User: The target is a DUF1934 domain-containing protein from Oscillospiraceae: MKEDYLIRIKGVQESEGEENEVELMTRGSFVQRGGSYYITYRETEATGYDGCTTTVKLDKAGTVSMLRFGPAPSQLVIEKGRRHICHYDTGHGAITMGIAADEIIADLSDRGGSLRFSYNLDINSSPFSKNTVNITVREA
The starting binder is a nanobody, numbered sequentially along its chain: QVQLVESGGGLVQAGGSLRLSCAASGSILSKYSTGWYRQAPGKQRELVAAIISNGVKIYADSVKGRFTLSRDNAKNTVYLQMNSLKPEDTAVYYCNVFMKEIYWGQGTQVTVSS

In silico complex, binder last:
Amino acid sequence: MKEDYLIRIKGVQESEGEENEVELMTRGSFVQRGGSYYITYRETEATGYDGCTTTVKLDKAGTVSMLRFGPAPSQLVIEKGRRHICHYDTGHGAITMGIAADEIIADLSDRGGSLRFSYNLDINSSPFSKNTVNITVREA
Amino acid sequence: QVQLVESGGGLVQAGGSLRLSCAASGSILSKYSTGWYRQAPGKQRELVAAIISNGVKIYADSVKGRFTLSRDNAKNTVYLQMNSLKPEDTAVYYCNVFMKEIYWGQGTQVTVSS
Repeated sequence: MKEDYLIRIKGVQESEGEENEVELMTRGSFVQRGGSYYITYRETEATGYDGCTTTVKLDKAGTVSMLRFGPAPSQLVIEKGRRHICHYDTGHGAITMGIAADEIIADLSDRGGSLRFSYNLDINSSPFSKNTVNITVREA
Repeated sequence: QVQLVESGGGLVQAGGSLRLSCAASGSILSKYSTGWYRQAPGKQRELVAAIISNGVKIYADSVKGRFTLSRDNAKNTVYLQMNSLKPEDTAVYYCNVFMKEIYWGQGTQVTVSS
């Protein structure tokens, strides 16, 4: 993987009246292919996904996919107007997560740019959190 | 329903090579992200290598330079070429594919003897 881009990821999670913010600045890959954009970077302990590599894909339809490649791989699909199910295997039992997109705002080109998306997360159909992710990508 | 079949495992001496294959029941491995994972007895499952749907390849640090992913679209098969094998590579190797769900194969045993 060529890490020719500087990627800034800011995640804000609102849960049970509390707000948590995580920020990562790292080198990674940015690829445009087939009308889709792919942002790939290594996670850290600060994000809670140490040892994982994450790909954020924005497709032609404006749907965001977050793929995690690690011990417990997962895929979240964030599509405006449609709730998606993700089954997550913790090693101690499976969790069913529902993902309902709130907002997806993209300004990406072959040189980089920005992607902001928010979604509501439920766990076993019980509301858990609202999440907002801001990603910026520029040549390093 | 997607079926994945791993093959190519076996017993090999340290320093040797094996090629694992992951064959799918449909024309899906060229379109979707796929990965190879391994699990040794008493250890947590770990990522070995993955190919993202855009063709980008990811390798675990422990196998980088020794293992190579490749894909044969005509055969709907993903390969893991494993060179310079070490006893620490002994594990059951699984492939998966990221579609609407994550589908797993049943695994193939790799045993590296000293």
How does it sit?

Advisor: All structures and binding effects here come from computed models of the complex, not measurements. The nanobody lies across the target's strands and a neighboring loop. Binder Ser33, Leu47, Ala50, Ile52, Ile58 and Phe98 surround target Phe69. CDR2 reaches target Arg33 and Tyr38, while CDR3 meets target Pro73, Gln75 and His87.

User: If lysine 31 to phenylalanine, phenylalanine 98 to tyrosine and isoleucine 102 to aspartate were adopted, would they be worth keeping?

Advisor: No, predicted binding declines sharply, and no reliable pose emerges. In CDR1, Lys31 has no stable contact, but CDR3's Phe98 and Ile102 both rest on target Pro73. Adding polarity there may be costly, though no replacement is tested alone.

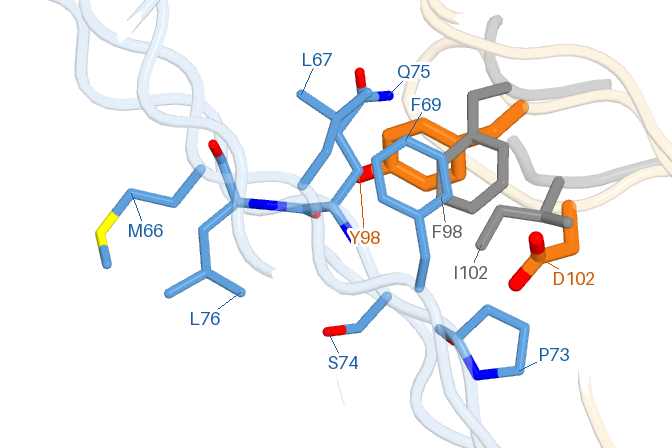
Phenylalanine 98 to tyrosine and isoleucine 102 to aspartate are overlaid near target Phe69 and Pro73, with old side chains gray, new ones orange and target residues blue. Throughout, dashed lines are the polar contacts of just the one model drawn; some don't hold up in repeat predictions, and the text doesn't count them.

User: Is binding better after asparagine 54 to glutamate, or not?

Advisor: Better, the prediction says. This CDR2 residue keeps its backbone hydrogen bond to target Arg33, and adds a hydrogen bond to target Tyr38 and a salt bridge with target Lys57. A longer, acidic side chain plausibly suits this basic patch. The mutant becomes the parent sequence.

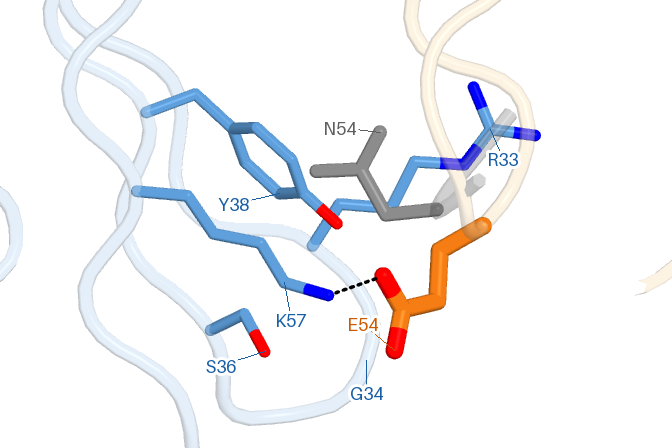
Asparagine 54 to glutamate is overlaid beside target Arg33, Tyr38 and Lys57.

User: Tell me whether glutamate 54 to tyrosine affects how the binder binds the target.

Advisor: It seems to: predicted binding weakens greatly, with no dependable pose. Tyrosine cannot form the salt bridge with target Lys57, and its ring may fit poorly. Glu54 stays.

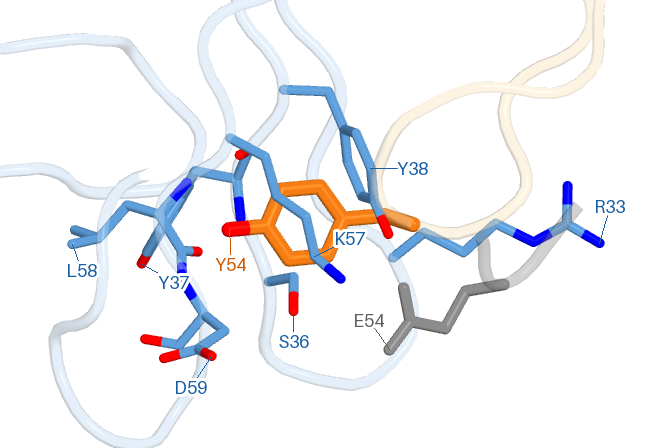
Glutamate 54 to tyrosine is overlaid near target Arg33, Tyr38 and Lys57.

User: Does the isoleucine 58 to methionine mutant enhance binding?

Advisor: No, it reduces predicted binding. Met58, in CDR2, keeps isoleucine's contact with target Phe69 and adds target Thr53. However, amid other shifts, target Tyr38 loses its packing with binder Ile52 and its hydrogen bond with binder Glu54, which may outweigh the gains. Ile58 stays.

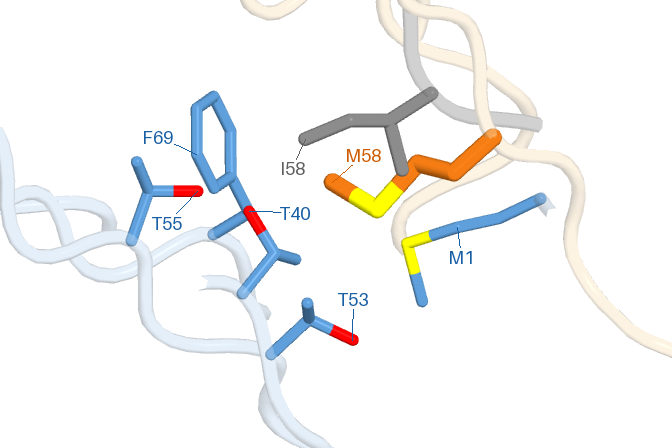
Isoleucine 58 to methionine is shown with target Thr53 and Phe69.

User: Would glycine 55 to tyrosine, isoleucine 58 to arginine and glutamate 101 to asparagine be worth keeping together?

Advisor: No, modelled binding drops steeply and the pose becomes uncertain. In the parent sequence, Gly55 bonds through its backbone to target Arg33, Ile58 touches target Phe69, and Glu101 lies against target His87. Crowding the CDR2 turn or putting charge against Phe69 could each hurt.

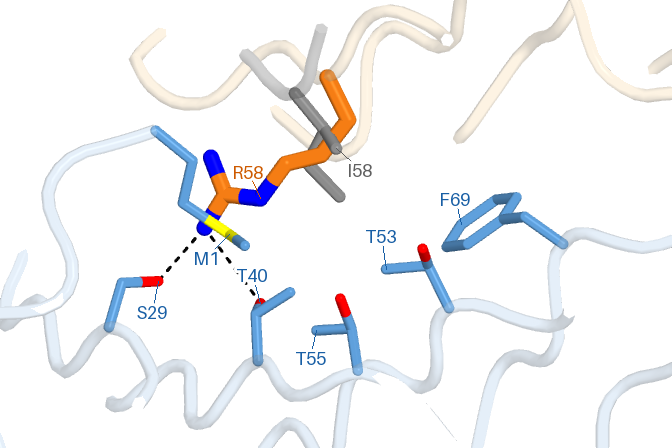
Isoleucine 58 to arginine is shown near target Thr40, Thr53 and Phe69.

User: Is binding better after serine 53 to phenylalanine?

Advisor: It is predicted to be far worse, with no convincing placement. Ser53, in CDR2, hydrogen-bonds to target Lys57. Phenylalanine cannot, and probably brings too much bulk to a polar spot. Ser53 stays.

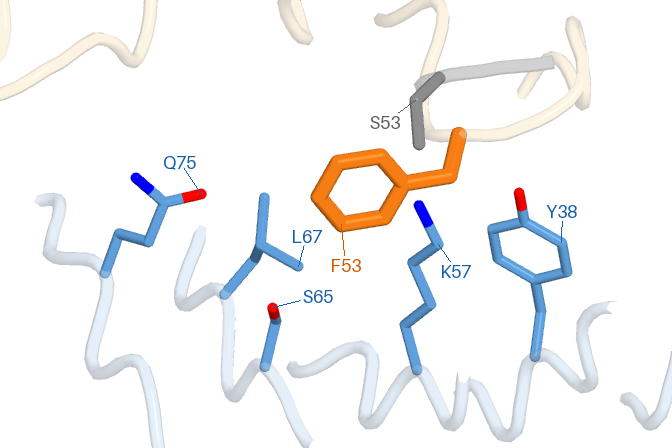
Serine 53 to phenylalanine is overlaid near target Tyr38 and Lys57.

User: Tell me whether alanine 50 to glycine, glutamate 54 to phenylalanine, glycine 55 to threonine and phenylalanine 98 to leucine affect binding.

Advisor: They seem to: computed binding weakens drastically, leaving no trustworthy pose. Ala50 and Phe98 normally touch target Phe69, while Glu54 and Gly55 hold target Arg33. A ring at 54 echoes the tyrosine mutant, but any of the four could contribute.

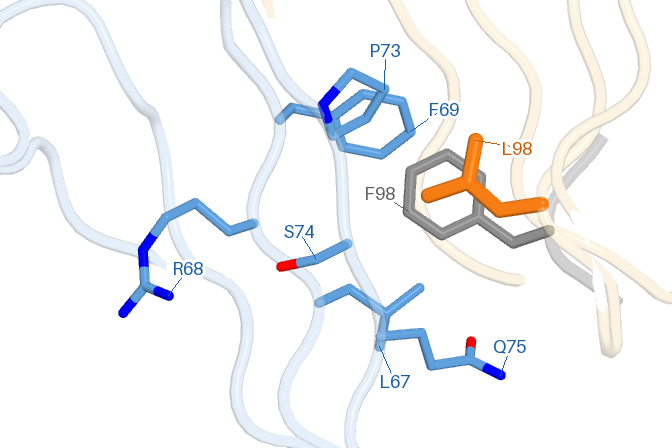
Phenylalanine 98 to leucine is shown near target Leu67, Phe69 and Pro73.

User: Does the mutant with serine 53 to aspartate and methionine 99 to histidine enhance binding?

Advisor: Yes, it enhances predicted binding. Where serine has only a hydrogen bond to target Lys57, Asp53 makes a salt bridge and also hydrogen-bonds to target Tyr38, taking both roles from binder Glu54. His99, in CDR3, keeps methionine's backbone bond to target Gln75. The contacts point toward aspartate, although its effect is not isolated. Both replacements enter the parent sequence.

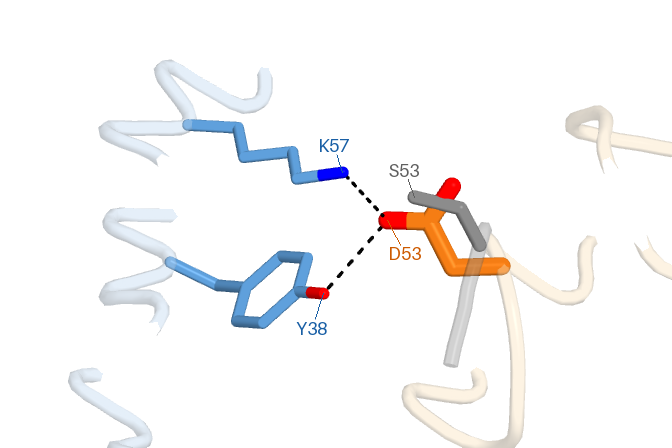
Serine 53 to aspartate is shown with target Tyr38 and Lys57.

User: If phenylalanine 98 to leucine were adopted alone, would it be worth keeping?

Advisor: Not especially; predicted binding barely changes. Leucine lets go of target Leu67 and Phe69 but retains target Pro73, Ser74 and Gln75, and binder His99 loses its backbone bond. The ring appears dispensable, though the parent sequence keeps it.

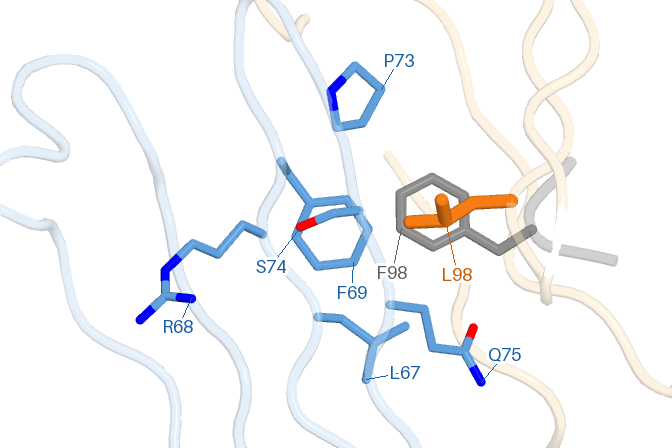
Phenylalanine 98 to leucine is shown among target Phe69, Pro73 and Gln75.

User: Is binding better after alanine 50 to phenylalanine, aspartate 53 to tyrosine, phenylalanine 98 to alanine and glutamate 101 to tyrosine?

Advisor: No, it is much worse in the model, which finds no settled pose. The mutant alters two side chains that touch target Phe69, removes the acid paired with target Lys57, and replaces the partner of target His87. Their separate costs are unknown.

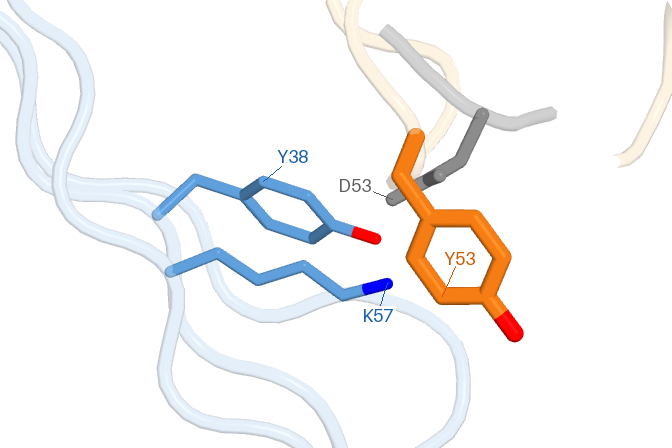
Aspartate 53 to tyrosine is overlaid near target Tyr38 and Lys57.

User: Tell me whether serine 33 to alanine, isoleucine 52 to leucine and lysine 100 to serine affect binding.

Advisor: They seem to: predicted binding improves. In CDR1, Ser33 only grazes target Leu67, whereas Ala33 sits against target Phe69, plausibly a better home for a nonpolar group. Leu52 keeps isoleucine's contacts with target Tyr38, Thr55 and Phe69, and neither residue at 100 makes steady contact. The credit cannot be divided, and all three join the parent sequence.

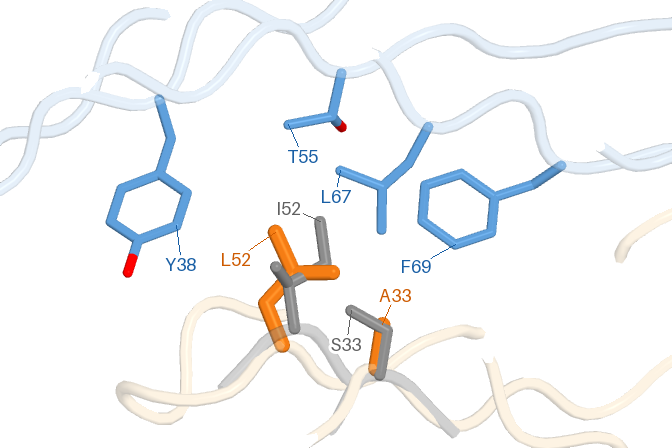
Isoleucine 52 to leucine and serine 33 to alanine are shown with target Tyr38, Thr55 and Phe69.

User: Does the mutant with alanine 33 to serine, valine 56 to isoleucine, histidine 99 to lysine and isoleucine 102 to alanine enhance binding?

Advisor: No, it reduces modelled binding. Ile56 adds target Val31 to valine's contacts, but Ser33 merely brushes target Phe69, position 99 loses its bond to target Gln75, and Ala102 scarcely reaches target Pro73. Thinner nonpolar packing may be responsible. The parent sequence stands.

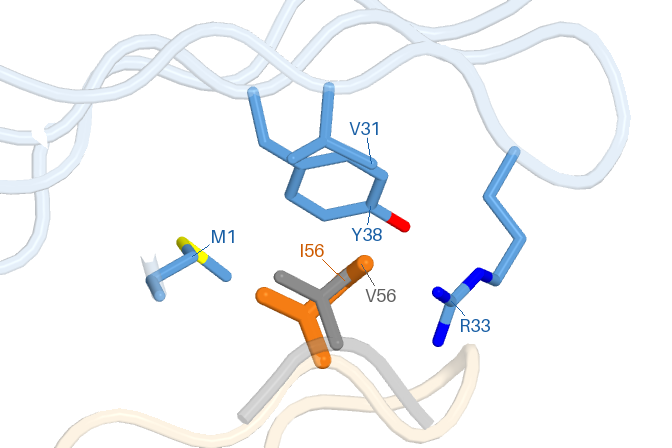
Valine 56 to isoleucine is shown with target Val31, Arg33 and Tyr38.

User: Would glutamate 54 to lysine, glycine 55 to glutamate and histidine 99 to valine be worth adopting?

Advisor: No, predicted binding declines. Lys54 gives up glutamate's packing on target Gly34 and Tyr38 and hardly touches target Arg33. Binder Glu55 and Asp53 both form salt bridges with that arginine, but Gly55's backbone bond disappears and Asp53 leaves target Tyr38 and Lys57. Val99 keeps the bond to target Gln75. Where the acids sit seems to matter.

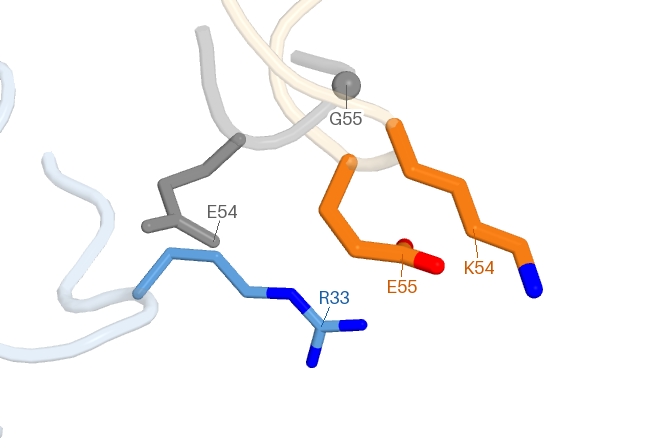
Glutamate 54 to lysine and glycine 55 to glutamate are overlaid beside target Arg33.

User: Is binding better after leucine 52 to isoleucine, aspartate 53 to tryptophan, glutamate 54 to asparagine and histidine 99 to arginine?

Advisor: It is predicted to be far worse, without a credible pose. Ile52 and Asn54 restore starting residues, and His99's bond to target Gln75 uses only backbone. Suspicion falls on removing both acids facing target Arg33, Tyr38 and Lys57 while adding a large ring, though that is unproven.

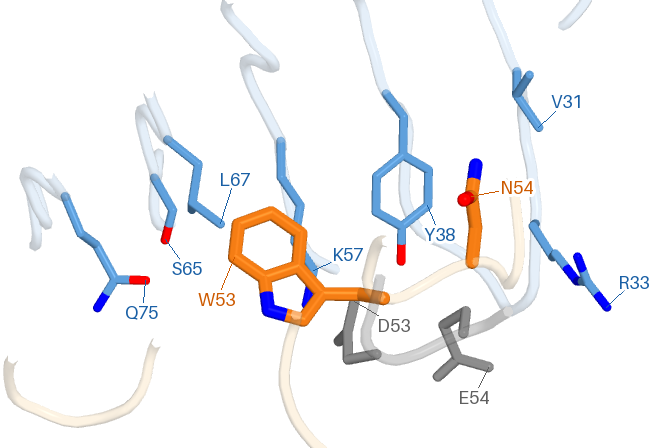
Aspartate 53 to tryptophan and glutamate 54 to asparagine are shown near target Arg33, Tyr38 and Lys57.

User: Tell me whether phenylalanine 98 to leucine, histidine 99 to methionine, glutamate 101 to glutamine and isoleucine 102 to valine affect binding.

Advisor: They seem to: predicted binding improves. Leu98 touches fewer residues but retains target Leu67, Phe69 and Ser74. Met99 loses the bond to target Gln75, Gln101 stays against target His87, and Val102 keeps target Pro73 but not Ser74. Binder Ser100 gains a backbone-to-backbone hydrogen bond with target His87. That bond also appears in the weaker mutant carrying Ala102, so the contacts do not fully explain the gain. All four are kept.

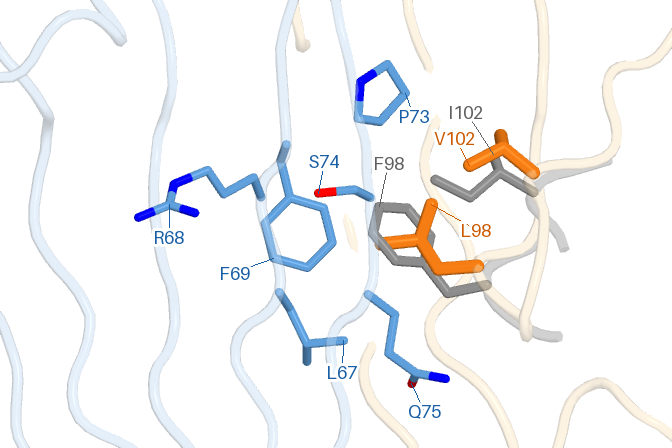
Phenylalanine 98 to leucine and isoleucine 102 to valine are shown with target Leu67, Phe69 and Pro73.

User: Which design is best overall?

Advisor: That last mutant, which has a confident modelled interface and is predicted to bind far better than the starting design: QVQLVESGGGLVQAGGSLRLSCAASGSILSKYATGWYRQAPGKQRELVAAILDEGVKIYADSVKGRFTLSRDNAKNTVYLQMNSLKPEDTAVYYCNVLMSQVYWGQGTQVTVSS

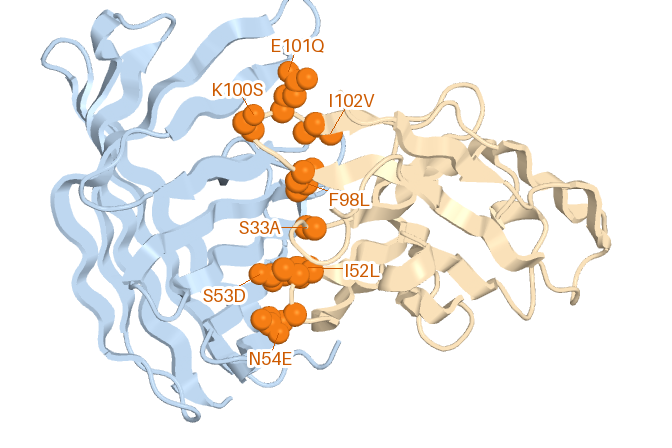
The final complex has the target in pale blue, the binder in pale orange, and side chains differing from the start as orange spheres.

User: What does this target want from a binder?

Advisor: The predictions favor a nonpolar cradle for target Phe69, built from binder Ala33, Tyr37, Leu47, Ala50, Leu52, Ile58 and Leu98, with binder Val102 and Trp104 covering target Pro73. Position 98 accepts leucine or phenylalanine, while 58 prefers isoleucine to methionine.

At the basic patch, they favor acids at binder 53 and 54. Asp53 pairs with target Lys57 and Tyr38, and Glu54 lies against target Arg33 and Tyr38, beside binder Gly55's backbone bond to Arg33. Binder Asp61 pairs with target Arg42, and binder Ser100 and Gln101 meet target His87.

The clearest thing to avoid is an aromatic ring at 53 or 54. Lysine at 54, replacing Gly55, and charge at 58 or 102 also look unfavorable, though these appear only in combined mutants.